The target was a bacterial cupin.

Target sequence: MKKITVKRLEDEELCKRGIFSWPIWEKEVSKFSWIYSEEEACYIVDGKATVTPLDGQHAISVSSGDYVVFPAGLECIWEIHEAIKKHFNFE

Starting nanobody (VHH) binder, numbered sequentially along the chain: QVQLQESGGGLVQPGGSLRLSCAASGSIPKNNIMGWYRQTPGNQRELVATITSGGATKYADSLKGRFTISRENAENTVYLQMNSLKPEDTAIYYCKYSYLDPGGNQISYWGQGTQVTVSS

All structures and binding effects here were computed rather than measured, and could be mistaken.

## Step 1: G104S and S108Q

Both substitutions lay in the binder's CDR3, where the G104 backbone hydrogen-bonded to target W34 and S108 to target E38. Following G104S and S108Q, the binder was predicted to bind more tightly than the starting design, and both were kept. S104 only grazed W34, but Q108 rested against E38 and hydrogen-bonded to both S37 and E38. Glutamine's longer reach may have suited this polar target loop, although neither substitution was tested alone.

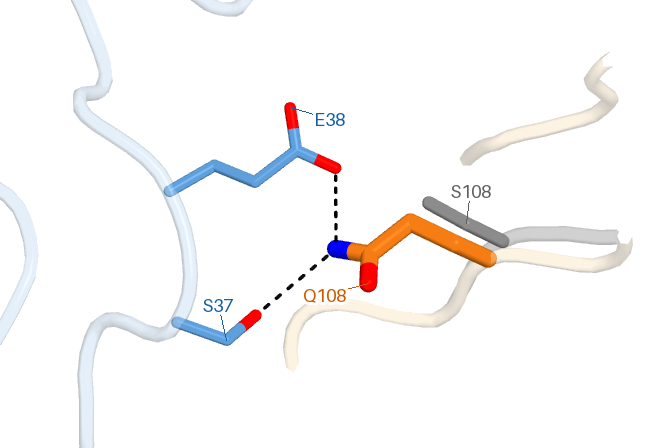
Binder S108Q beside target S37 and E38, with the old side chain gray, the new one orange and target residues blue. In every panel, a dashed line is a polar contact in that particular model; the description keeps to bonds found in a majority of the models.

## Step 2: P102M and S104Q

In CDR3, the P102 backbone hydrogen-bonded to target K27, and S104 brushed target W34. When P102M and S104Q were introduced, the modelled complex was weaker than with the best design so far. M102 lost the hydrogen bond, and Q104 added no firm contact. Proline's rigid ring may have helped position the backbone.

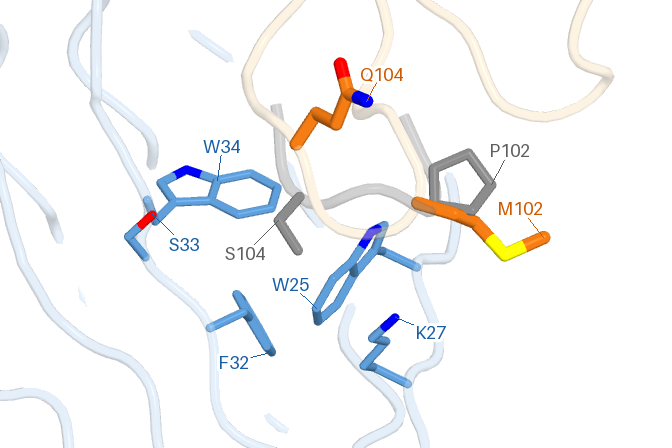
Binder P102M and S104Q near target W25, K27 and W34.

## Step 3: A56P and L100Y

A56 in CDR2 rested on target S21, while L100 in CDR3 sat among target W25, W34, E40, F88 and F90. The A56P/L100Y variant was predicted to bind far less tightly than the best design so far. No reliable binding arrangement emerged. Tyrosine may have crowded the aromatic pocket, or proline may have distorted CDR2.

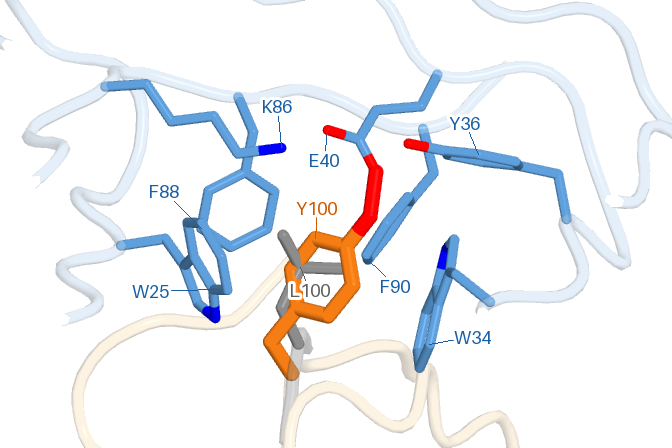
Binder L100Y among target W25, W34, E40, F88 and F90.

## Step 4: A56Y and Q108T

Binder A56 contacted target S21, and Q108 hydrogen-bonded to target S37 and E38. Against the target, the A56Y/Q108T variant was predicted to perform worse than the best design so far. Y56 lay against target R17, G18 and W22 instead, while T108 kept only the E38 bond. The new aromatic contacts may not have compensated for threonine's shorter reach.

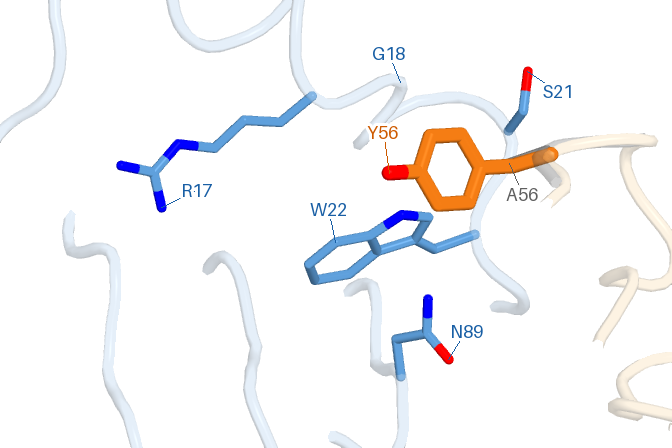
Binder A56Y near target R17, G18, S21 and W22.

## Step 5: S104Y and N105E

The CDR3 neighbors S104 and N105 both lightly touched target W34. Following S104Y and N105E, the binder was expected to bind far less tightly than the best design so far. The variant could not be placed reliably on the target. Added bulk, or negative charge near an acidic surface, may have interfered.

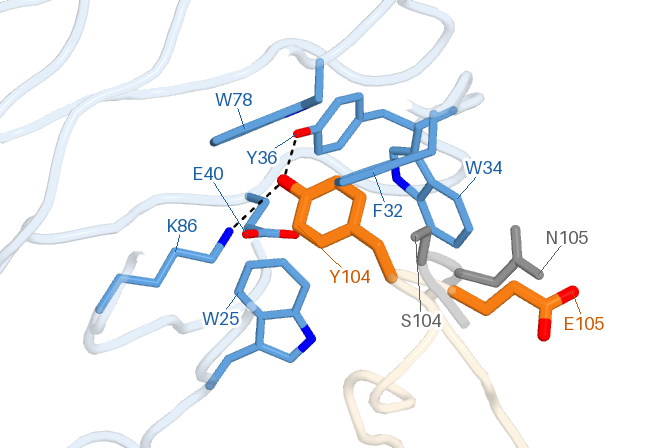
Binder S104Y and N105E near target F32, W34 and E40.

## Step 6: I33L and K96Y

I33 in CDR1 lay against target P23, F88, N89 and F90, and K96 in CDR3 formed a salt bridge with target E38. When I33L and K96Y were introduced, the predicted complex was much weaker than with the best design so far. Its geometry was uncertain. Tyrosine could not supply lysine's positive charge, and leucine's different branching may have fitted the hydrophobic patch poorly.

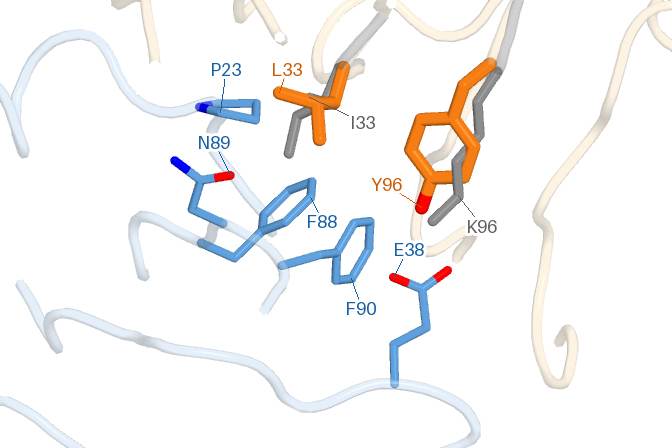
Binder I33L and K96Y, superimposed on the earlier pose, with target P23, E38, F88 and F90.

## Step 7: K96Y and S104M

Binder K96 paired with target E38, while S104 made marginal contact with target W34. The K96Y/S104M variant was computed to bind far less tightly than the best design so far, with no dependable placement. Both K96Y variants had now behaved this way, suggesting that the salt bridge mattered, although each carried another substitution.

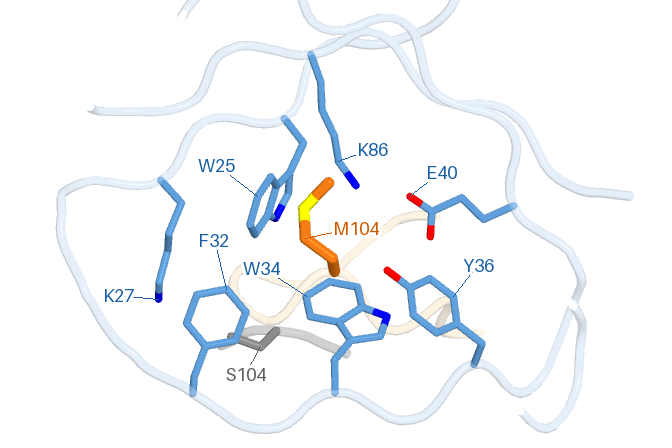
Binder S104M, superimposed on the earlier pose, near target W25, F32 and W34.

## Step 8: Y99I and Q106W

In CDR3, Y99 skimmed target F88 and F90. Q106 lay against target Y36, E38 and F90 and hydrogen-bonded to E40, the S37 side chain and the backbone of S37 and E38. The Y99I/Q106W variant was predicted to perform far worse than the best design so far, and its position was unresolved. Tryptophan probably could not reproduce the bonds of glutamine's amide, which both donates and accepts.

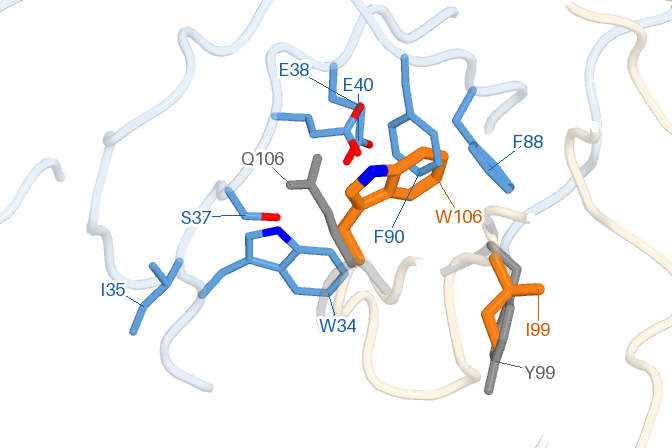
Binder Y99I and Q106W, superimposed on the earlier pose, near target S37, E38, E40 and F90.

## Step 9: S104T and Q106I

Binder S104 grazed target W34, and Q106 bonded to target S37, E38 and E40. Following S104T and Q106I, predicted binding was far weaker than for the best design so far. T104 met target F32 and W34, and I106 preserved the packing but none of the hydrogen bonds. Binder N31 also lost target I24, and L100 lost target E40. Nonpolar contact seemed a poor replacement for the amide.

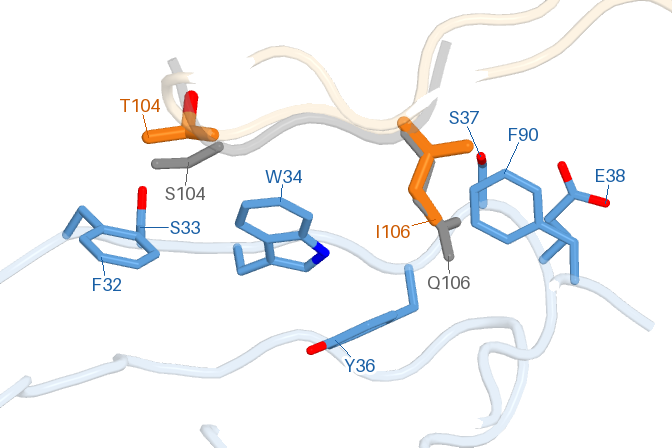
Binder S104T and Q106I near target F32, W34, Y36, S37 and E38.

## Step 10: N31E

N31 in CDR1 rested against target P23 and I24 and hydrogen-bonded to the I24 backbone. When N31E was introduced, the modelled complex was tighter, and this variant became the best design so far. E31 made the same contacts, so they did not explain the gain.

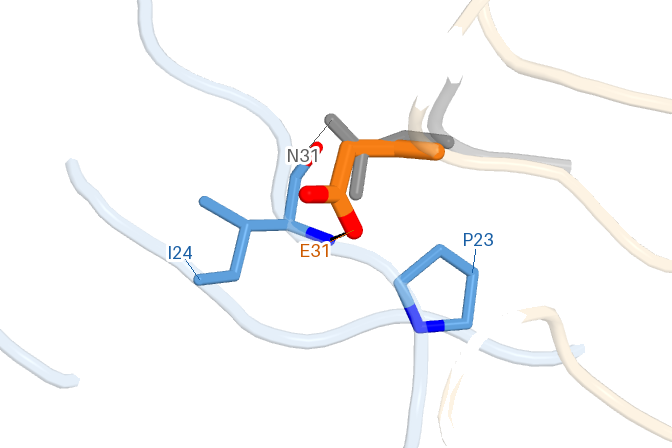
Binder N31E beside target P23 and I24.

## Step 11: E31I and G54H

Binder E31 hydrogen-bonded to the target I24 backbone, and G54 in CDR2 bonded through its own backbone to target S21. The E31I/G54H variant was predicted to bind far less tightly than the best design so far. No trustworthy arrangement was found. Isoleucine removed a polar group beside the target strand, which may have mattered, but the effect of histidine could not be separated.

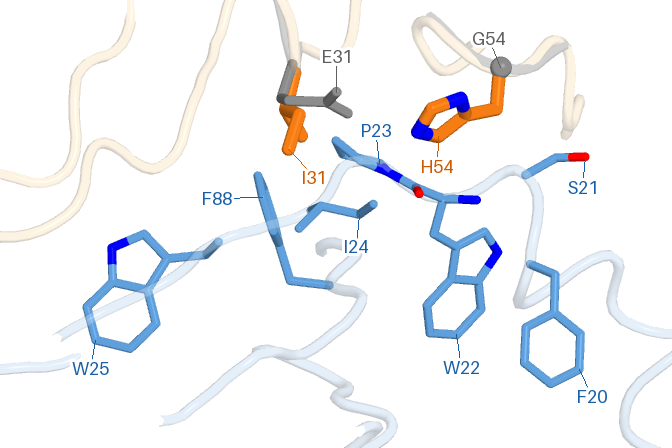
Binder E31I and G54H, superimposed on the earlier pose, near target S21, P23 and I24.

## Step 12: S98I and Q106Y

S98 in CDR3 contacted target F90, and Q106 bonded to target S37, E38 and E40. The S98I/Q106Y variant was expected to perform far worse than the best design so far. Both new residues touched F90, but Y106 hydrogen-bonded only to E40. Binder L100 lost target E40 and F90, and P102 lost its bond to target K27, suggesting that the larger side chains displaced CDR3.

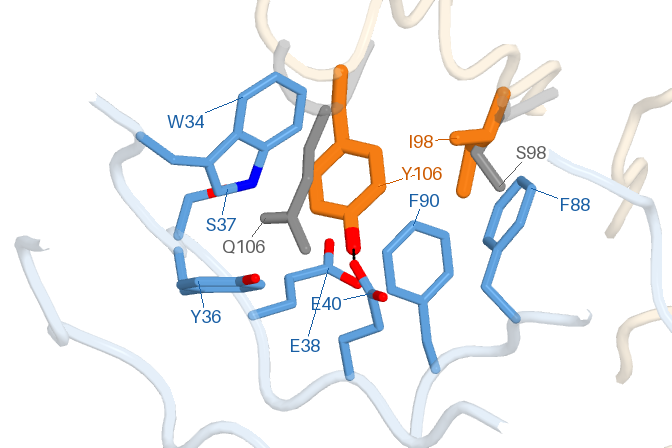
Binder S98I and Q106Y near target S37, E38, E40 and F90.

## Step 13: G54Y and Q106G

The binder's G54 backbone bonded to target S21, while Q106 engaged target Y36, S37, E38, E40 and F90. Following G54Y and Q106G, the binder was predicted to bind far less tightly than the best design so far. Y54 lay along target S21, W22 and P23 without the backbone bonds, G106 merely brushed target W34, and binder Q108 lost S37 and E38. Removing the glutamine probably loosened this end of CDR3.

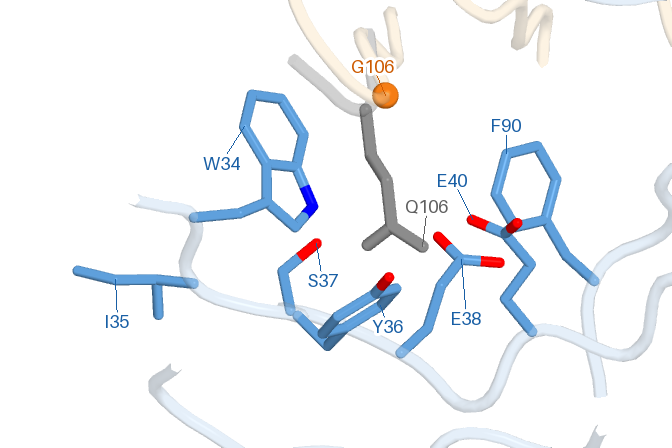
Binder Q106G near target Y36, S37, E38, E40 and F90.

## Step 14: A56G and G103A

Binder A56 rested on target S21, and G103 in CDR3 grazed target K27. When A56G and G103A were introduced, the computed complex was much weaker than with the best design so far. G56 scarcely reached S21, and A103 made no stable contact. These small changes did not explain so large a loss, though moving a glycine can alter loop shape.

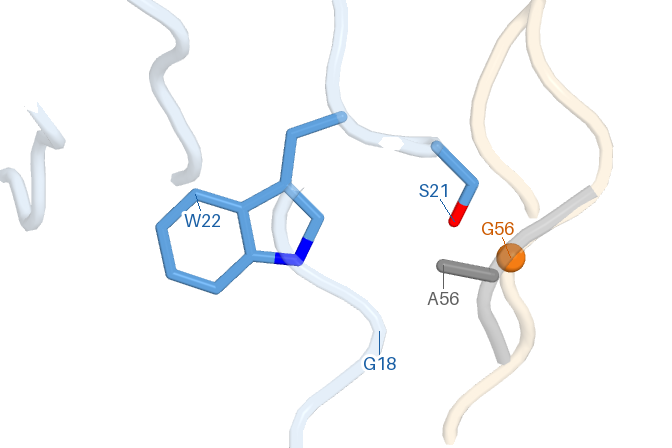
Binder A56G near target G18, S21 and W22.

## Step 15: A56Y and L100Y

Binder A56 touched target S21, and L100 occupied the pocket lined by target W25, W34, F88 and F90. The A56Y/L100Y variant was predicted to bind far less tightly than the best design so far, and could not be positioned reliably. Because A56Y had allowed a defined complex in step 4, crowding by Y100, shared with step 3, was the likelier cause.

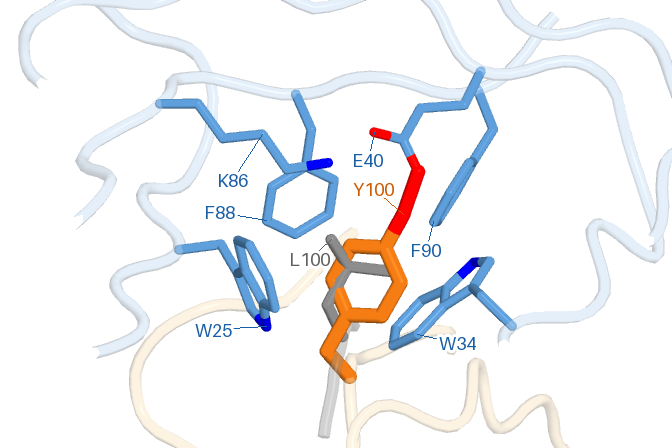
Binder L100Y among target W25, W34, F88 and F90.

## Step 16: L100K

Besides those aromatic residues, binder L100 contacted target E40. Against the target, the L100K variant was predicted to perform far worse than the best design so far. K100 kept the packing and formed a salt bridge with E40, but came close to target K86. Binder I33 lost target F88, and Q106 lost target Y36 and its bond to the S37 backbone. Charge repulsion and the cost of burying a long, charged side chain probably outweighed the bridge.

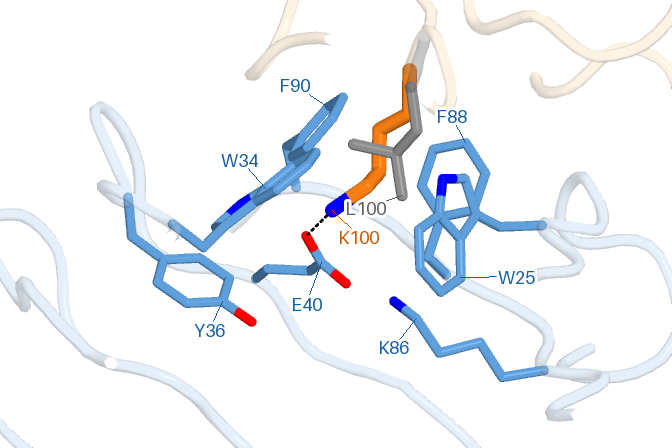
Binder L100K near target W25, E40, K86 and F88.

## Step 17: G54R and L100S

The binder's G54 backbone bonded to target S21, and L100 sat in the target's aromatic pocket. Following G54R and L100S, the binder was predicted to bind more tightly than the best design so far, and both were kept. R54 rested on S21 without the backbone bonds. S100 hydrogen-bonded to target W25 and touched F88, and binder P102 gained contact with W25. A small, uncharged polar residue may have let CDR3 settle closer, although R54 could also have contributed.

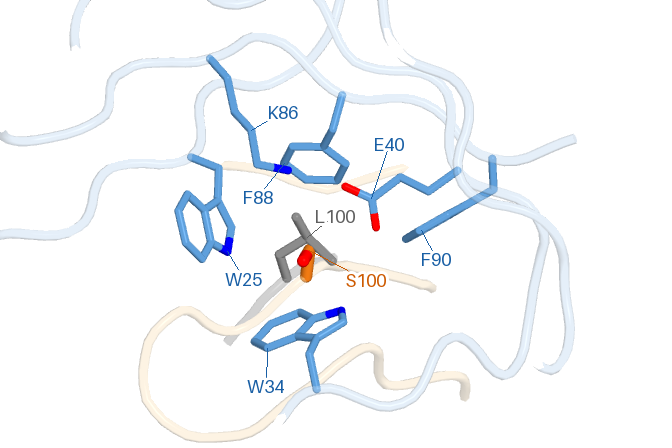
Binder L100S near target W25, W34, F88 and F90.

## What the predictions favored

The best design overall came from step 17 and carried N31E, G54R, L100S, G104S and S108Q. It had a confidently modelled interface and was predicted to bind far better than the starting design.

Final binder sequence: QVQLQESGGGLVQPGGSLRLSCAASGSIPKENIMGWYRQTPGNQRELVATITSRGATKYADSLKGRFTISRENAENTVYLQMNSLKPEDTAIYYCKYSYSDPGSNQIQYWGQGTQVTVSS

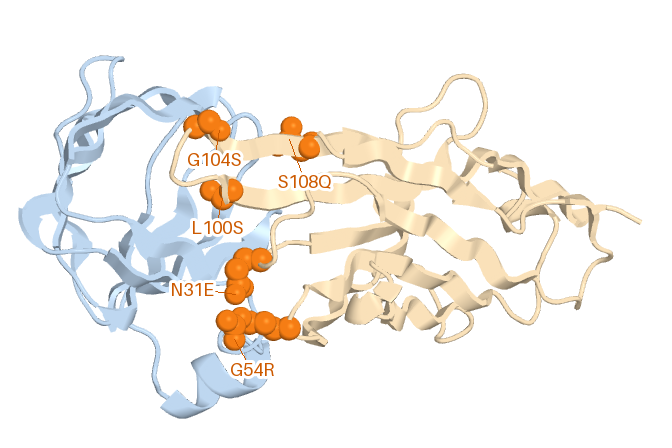
The final complex, with the target pale blue, the binder pale orange and side chains that differ from the start as orange spheres.

The predictions favored polar partners for target S37, E38 and E40: glutamine at binder positions 106 and 108, and lysine at 96. Every variant replacing Q106 or K96 fared far worse, though always alongside another substitution. At the target's aromatic surface, they favored hydrophobic I33 against F88 and F90, small S98 against F90, and S100 and P102 against W25. Along target S21 to I24, the favored binder residues were E31, T52, R54 and A56, while binder K58 paired with target E91. Only N31E improved predicted binding in isolation.

The predictions argued against tyrosine or lysine at binder position 100 and, less directly, against anything larger than serine at 104 or replacements for A56 and G103. They also disfavored trading the hydrogen bonds and salt bridge around target E38 for hydrophobic bulk.